# Substitutions in a minibinder against a bacterial pyrophosphokinase

The target is 2-amino-4-hydroxy-6-hydroxymethyldihydropteridine pyrophosphokinase from a Magnetococcales bacterium.

Target sequence: MIAGGGRVLAVVWIGIGSNLDAPVRRCCQAVTTMARHPRINLLDVSSFYRTQPVGLGRQPWFVNAVVRIATPLPPLALLRVLQRLEFRSGRNRCRETKNGPRPLDLDLLLYEQRVLRHSLLHLPHPEIPHRRFVLEPLAEISPRLPHPVLGKTIDLLLKETDDTSRVEMIASRLGWCVTGLPRR

Starting minibinder: DPIEEMGELHGFTDEQKAVFKSLRNATKKVLELMKKLGYSEEERNKVRVKAKILSLYIFADFVEGR

Co-folded model of the target and the binder:
């Protein structure tokens, strides 16, 4: 938790994904919108990664990233903010098809070390250990973060995952190499 | 050099790669000066994050169009 100005801020990791027209720009816009939100302090943003879709082979590649933020919002309130951002980007869950275009996905991955099994929200996100497109960007910005249920660090989960999906870093090295800032 | 590798992956010109190299170098210089001026690690990190976001927008313009 980060204390600032007498408020208790929670550290949170959010997954970002898009495979619709201009997915890199859509992910950039999501990052910027979160950075400007009055209840969100953007702490870090991962590289953008390209993930080859599994299945029929004609579907667009996904662009994925993870952000680390600080927020005073509790988990369900934050979830509502993320859902509103998804909706404003043109996401319509009622009309989505399996493996169809996704204008923007925002996933709540971890909220501090909270473990929550609510009908609307699971924390930590249950897919973290199973999806390389989550683990790669998450390990980039927070390799030593312990998973609150499994007890392993994110870099160890990435090393151990049996997900063989192709995930390629496409846009990161340009901005990250200027300092020795520790990743969290 | 990761900028060279990314540039080859995406077919960037030497001028496009130079934009990213200039941003990397300018950011490094700014962070060094801020440290000498007594800025905290947290304050310098805000600059790193802004530089990352700028580089990602420039990348988006080069690969997806403005």
């Amino acid at each position: 938790m980060i204390a600032g100005g007498g408020r208790v801020l929670a550290v949170v990791w959010i997954g970002i994904g898009s495979n619709l027209d201009a997915p890199v720009r859509r992910c950039c816009q999501a990052v910027t919108t979160m950075a400007r939100h009055p209840r969100i302090n953007l702490l870090d943003v991962s590289s953008f990664y390209r993930t080859q879709p599994v299945g029929l082979g004609r579907q667009p590649w996904f662009v994925n990233a993870v952000v680390r933020i600080a927020t005073p919002l509790p988990p369900l309130a934050l979830l509502r903010v993320l859902q509103r951002l998804e909706f404003r980007s043109g996401r319509n869950r009622c009309r989505e098809t399996k493996n169809g275009p996704r204008p923007l996905d925002l996933d709540l991955l971890l909220y501090e070390q909270r473990v929550l099994r609510h009908s609307l929200l699971h924390l930590p996100h249950p897919e973290i250990p199973h999806r390389r497109f989550v683990l790669e960007p998450l390990a980039e910005i927070s390799p030593r973060l312990p998973h609150p249920v499994l007890g392993k660090t994110i870099d160890l989960l990435l090393k151990e995952t049996d997900d063989t999906s192709r995930v390629e870093m496409i846009a990161s090295r340009l901005g990250w190499c200027v300092t020795g800032l520790p990743r969290r | 050099d990761p900028i060279e590798e990314m540039g080859e992956l995406h077919g960037f010109t030497d001028e496009q790669k130079a934009v990213f190299k200039s941003l990397r170098n300018a950011t490094k210089k700014v962070l060094e000066l801020m440290k000498k001026l007594g800025y905290s690690e947290e304050e310098r990190n805000k600059v790193r994050v802004k530089a990352k976001i700028l580089s990602l927008y420039i990348f988006a313009d080069f690969v997806e169009g403005r």

All structures and binding outcomes here come from computer predictions, and none is measured.

## Design 1: E64M

If E64M is the only change to the starting binder, our first baseline, does predicted binding stay the same?

Result: No, it falls sharply. Glu64, in the binder's third helix, lies against the target's Ala22, Pro23 and Val24 and hydrogen-bonds to the backbone of Val24 and Arg25. Methionine cannot replace those bonds and keeps only the Ala22 contact. The binder's His10 and Tyr57 also lose hydrogen bonds, which suggests that the disturbance spreads.

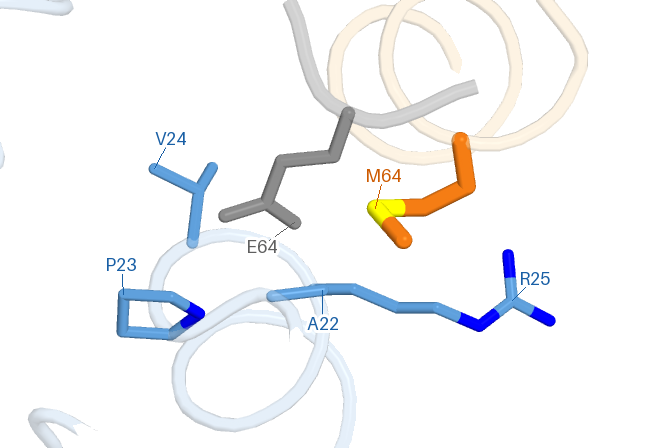
E64M is shown beside the target's Ala22, Pro23, Val24 and Arg25, with the old side chain gray, the new one orange and target residues blue. Here and below, any dashes link polar atoms that lie close in one sampled model; the text follows the consensus of the predictions, so the two can differ.

## Design 2: L56E + Y57E

What impact does L56E + Y57E have on predicted binding strength?

Result: It decreases greatly. In the baseline's third helix, Leu56 rests on the target's Phe48, while Tyr57 contacts Cys28 and hydrogen-bonds to Thr32. With both turned to glutamate, no reliable binding pose emerges. Burying negative charges on a largely nonpolar surface is probably costly, though the blame cannot be divided between the substitutions.

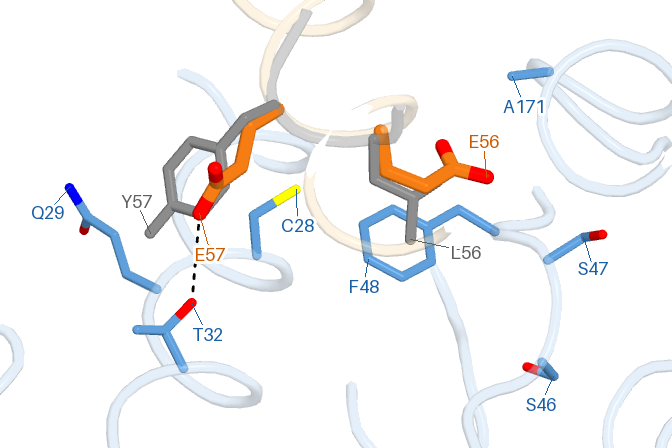
L56E + Y57E is shown with target residues including Cys28, Thr32 and Phe48.

## Design 3: E64Q

Should E64Q be avoided?

Result: Yes, predicted binding drops. Glutamine has the reach of glutamate without its charge, yet it contacts only the target's Ala22 and loses the backbone hydrogen bonds to Val24 and Arg25. These residues begin a target helix, where exposed backbone NH groups tend to favor a negative partner. A neutral amide is probably a poorer fit.

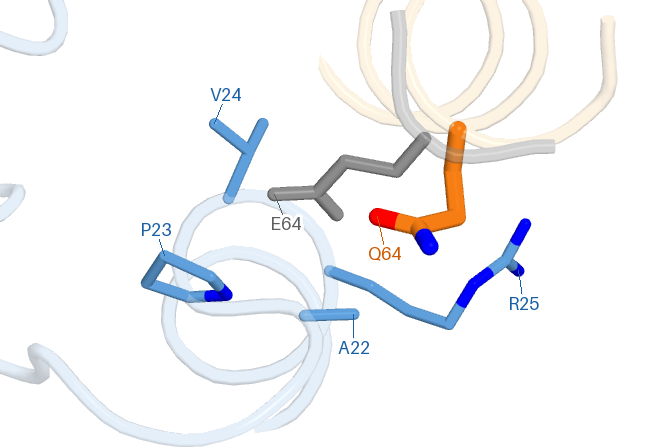
E64Q is shown with the target's Ala22, Pro23, Val24 and Arg25.

## Design 4: V49R

Does predicted binding get better or worse with V49R?

Result: Much worse. Val49, in the binder's third helix, sits against the target's Leu42. Arginine instead hydrogen-bonds to the Leu42 backbone and contacts Leu43. The binder's Tyr57 gains backbone hydrogen bonds too, while its Glu64 loses touch with the target's Pro23. The new bonds apparently do not pay for replacing a compact nonpolar side chain with a long, charged one.

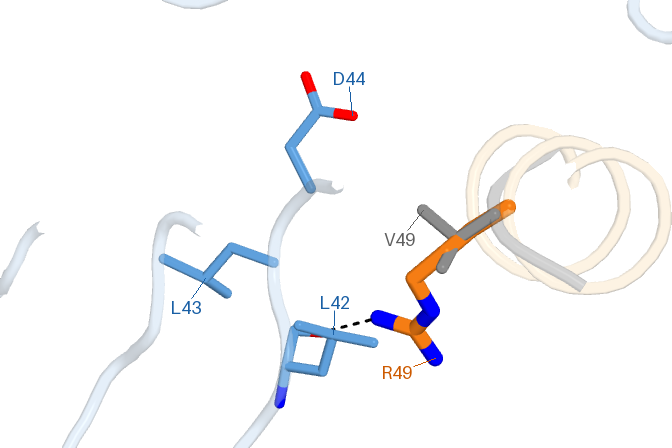
V49R is shown with the target's Leu42, Leu43 and Asp44.

## Design 5: E64D

What would you expect E64D to do to binding, if anything?

Result: It probably weakens binding a great deal. Aspartate keeps the charge, the contacts with the target's Ala22 and Val24, and the backbone hydrogen bonds to Val24 and Arg25. It loses the Pro23 contact, a small change that does not fully explain so large a drop. Together with the glutamine result, this suggests that both length and charge matter here.

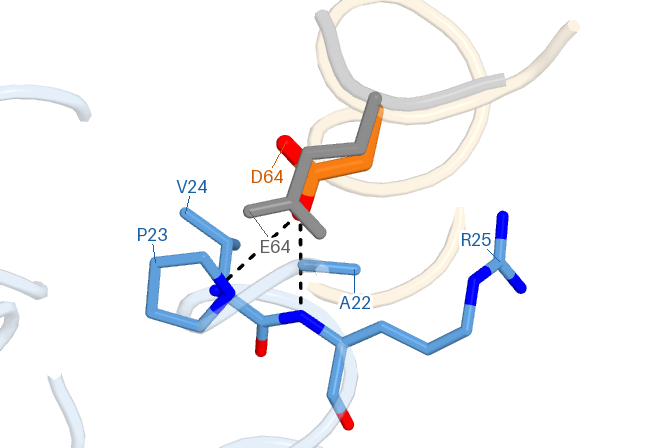
E64D is shown with the target's Ala22, Pro23, Val24 and Arg25.

## Design 6: L56F

Does L56F compromise binding?

Result: No, it is predicted to strengthen it. Where the binder's Leu56 contacts the target's Phe48, phenylalanine also reaches Val45, Ser47, Ala171 and Gly175. The broad ring seems to fill a hollow that leucine leaves partly empty. Next door, the binder's Tyr57 gains a hydrogen bond to the backbone of the target's Cys28. L56F is carried forward in the new baseline.

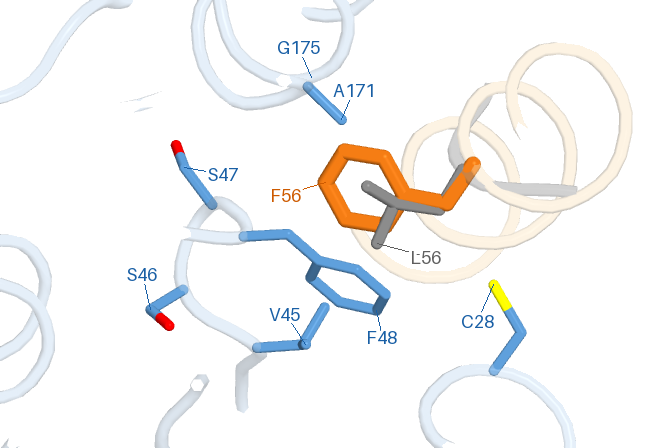
L56F is shown with target residues including Val45, Ser47, Phe48, Ala171 and Gly175.

## Design 7: I53M + A60W

With I53M + A60W as the only difference from the baseline, does predicted binding hold steady?

Result: No, it decreases steeply. Both positions lie in the binder's third helix. Met53 keeps isoleucine's contact with the target's Val31 and adds Cys28 and Val45. Trp60 touches Pro23, Val24 and Ile170, where alanine touches Val24 and Arg25. Meanwhile, the binder's Glu64 loses its Pro23 contact and its hydrogen bond to Val24. The bulky tryptophan may crowd Glu64, but neither substitution is tested alone.

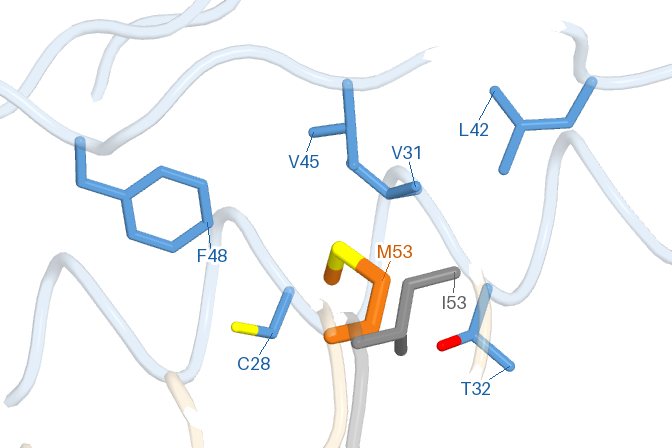
I53M is shown with target residues including Cys28, Val31 and Val45.

## Design 8: E64D

How does E64D affect predicted binding now that the baseline carries Phe56?

Result: Binding strength decreases markedly. This time aspartate only grazes the target's Ala22, and glutamate's hydrogen bonds to Val24 and Arg25 are gone. The binder's Gly65 also loses its backbone hydrogen bond to Arg25. The shorter side chain fares badly in both backgrounds, which supports the inference that glutamate's reach matters.

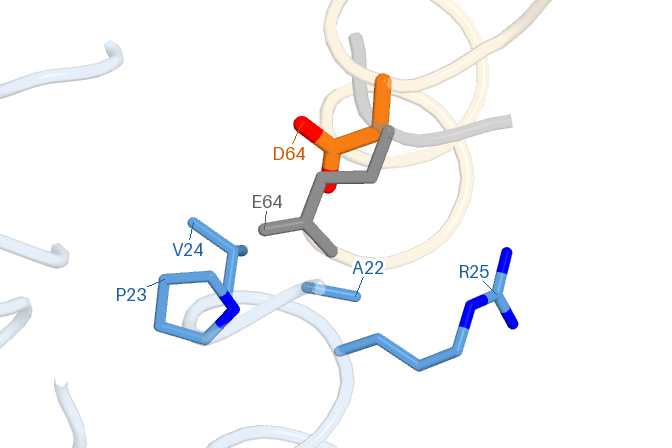
E64D is shown with the target's Ala22, Pro23, Val24 and Arg25.

## Design 9: E5A + L9K

Is E5A + L9K a pair to avoid?

Result: No, it boosts predicted binding. In the binder's first helix, Ala5 gives up glutamate's salt bridge with the target's Arg173. Leu9 has no lasting target contact, whereas Lys9 forms a salt bridge with Glu168 and hydrogen-bonds to the Met169 backbone. Lysine's long, positive side chain plausibly suits this strand, but the gain cannot be assigned to either substitution. Both join the baseline.

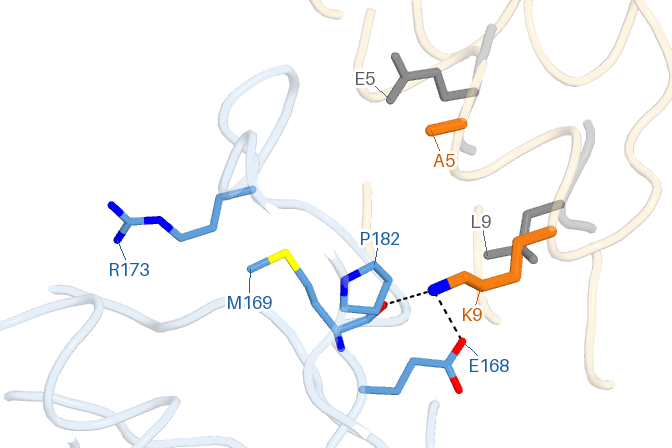
E5A + L9K is shown with the target's Glu168, Met169, Arg173 and Pro182.

## Design 10: L23E + E64A

Is binding likely to be better or worse with L23E + E64A?

Result: Far worse, by prediction. Leu23, in the binder's second helix, lies against the target's Leu174, a contact that glutamate does not maintain. Ala64 cannot make glutamate's side-chain hydrogen bonds and merely brushes the target's Arg25. The binder shifts its pose, with Val49 and Ile53 leaving the target's Leu42 and Val31. Either substitution could contribute, although the drop agrees with the other changes at position 64.

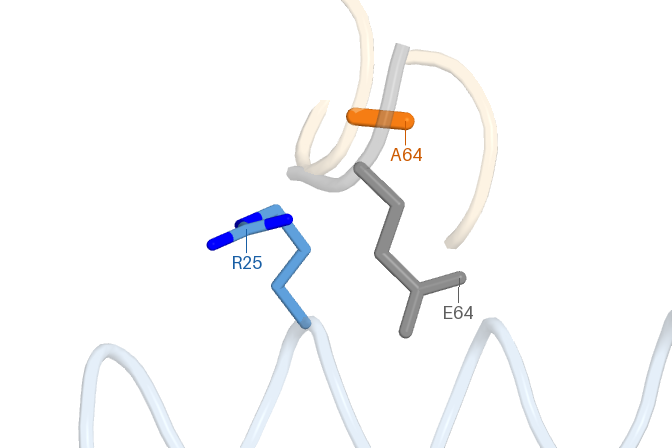
E64A is shown near the target's Arg25, with the old binder laid onto the new pose.

## Design 11: R24I + F56I

What effect, if any, would you expect from R24I + F56I?

Result: Binding is predicted to weaken greatly. In the binder's second helix, Arg24 scarcely meets the target's Leu174, while Ile24 rests on Leu174 and Trp176. At position 56, isoleucine keeps the target's Phe48 and adds Cys28, but loses Val45, Ser47, Ala171, Ser172 and Arg173. Removing the ring is the likelier cause, given its advantage over leucine, though R24I may also play a part.

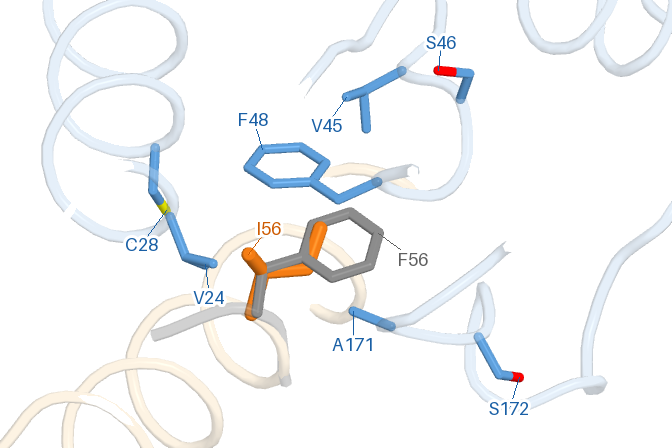
F56I is shown with target residues including Cys28, Val45, Phe48, Ala171 and Ser172.

## Design 12: K35E

Is binding compromised by K35E?

Result: No, predicted binding is essentially intact. Neither lysine nor glutamate at this position in the binder's second helix makes a lasting target contact, which probably explains why reversing the charge matters so little. The binder's Arg48 gains a contact with the target's Trp176 without evident benefit. The baseline keeps Lys35.

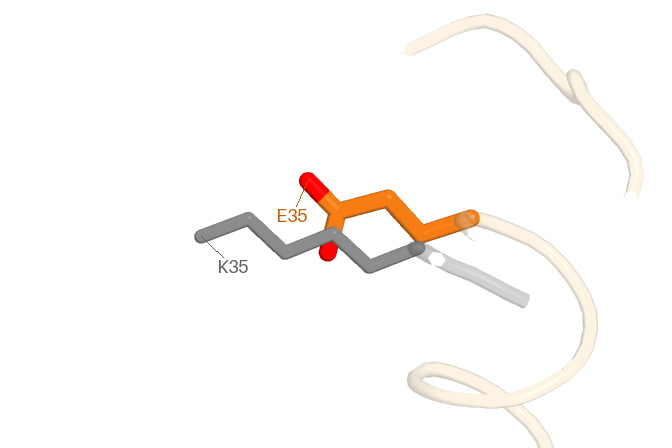
K35E is shown with no target residue close enough to be drawn.

## Design 13: G65Q

If G65Q alone is added to the baseline, does predicted binding remain the same?

Result: No, it decreases. Gly65, just past the binder's third helix, hydrogen-bonds through its backbone to the target's Arg25. Glutamine loses that bond and makes only glancing contact. Glycine can adopt backbone angles that other residues find difficult, and that freedom may let the end of the chain meet the arginine.

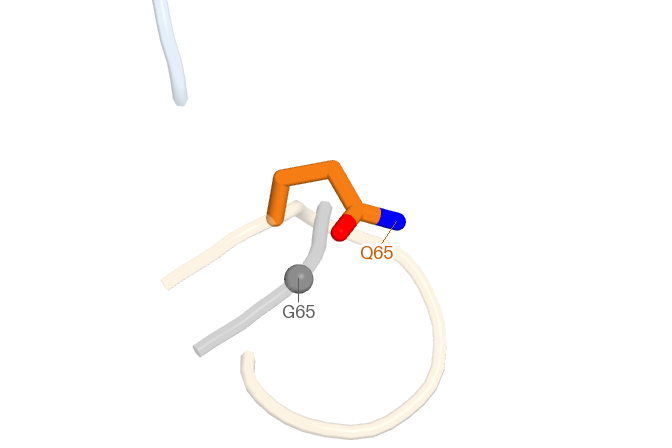
G65Q is shown with no target residue near enough to appear.

## Design 14: K52D

What is the predicted impact of K52D on binding strength?

Result: It increases. Lys52, in the binder's third helix, forms a salt bridge with the target's Asp44 and contacts Val45, but also sits near the like-charged Arg173. Aspartate gives up Asp44 and Val45, stays against Arg173, forms a salt bridge with Arg183 and hydrogen-bonds to the Leu174 backbone. A negative charge seems to suit these arginines well enough to outweigh the lost bridge. K52D enters the baseline.

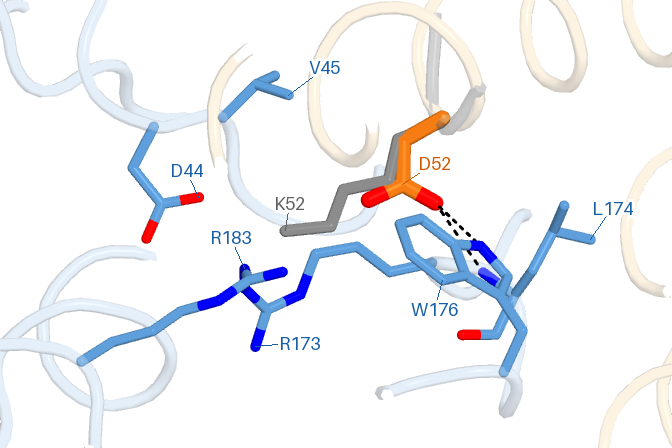
K52D is shown with target residues including Asp44, Arg173, Leu174 and Arg183.

## Design 15: K9F + L31H

Should K9F + L31H be avoided?

Result: Not necessarily, as it is predicted to be about neutral. Phe9 loses lysine's bonds to the target's Glu168 and Met169 and only skims Arg50, Glu168 and Ile170. In the binder's second helix, His31 reaches the target's Trp176, where leucine has no regular partner. The effects may cancel, or the Lys9 bonds may matter less than they appear to. Neither substitution is kept.

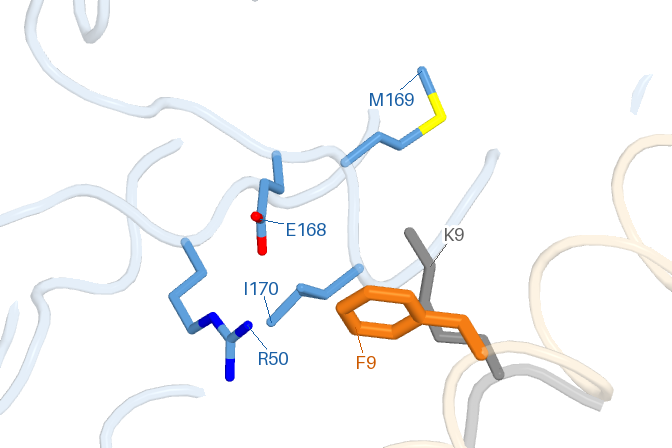
K9F is shown with the target's Arg50, Glu168, Met169 and Ile170.

## The final design: E5A + L9K + K52D + L56F

Design 14 is the best overall. Its modelled interface is confident, and it is predicted to bind far better than the starting binder.

Final sequence: DPIEAMGEKHGFTDEQKAVFKSLRNATKKVLELMKKLGYSEEERNKVRVKADILSFYIFADFVEGR

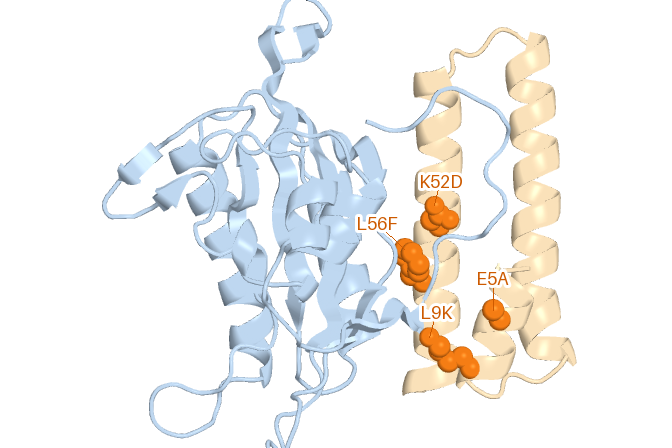
The whole final complex is shown with the target pale blue, the binder pale orange and the side chains that differ from the start as orange spheres.

## What the predictions favor for this target

The binder's third helix carries most of the interface. The predictions favor an aromatic ring at position 56, against the target's Val45, Phe48 and Ala171, and aspartate at 52, near its Arg173 and Arg183. At 64 they favor glutamate, facing the backbone of the target's Val24 and Arg25, followed by glycine at 65. Valine is preferred to arginine at 49.

The best design also retains Ile53, Tyr57 and a small Ala60 along the target helix, plus Leu23 against the target's Leu174, though these are only ever changed in pairs. Ala5 with Lys9 helps as a pair, but lysine may not be essential. Position 35 tolerates either charge.

The predictions argue against shortening or neutralizing the binder's Glu64, putting acidic residues at both 56 and 57, or enlarging 53 and 60 together. Extra contacts alone are no guarantee of stronger modelled binding, especially when existing ones are disturbed.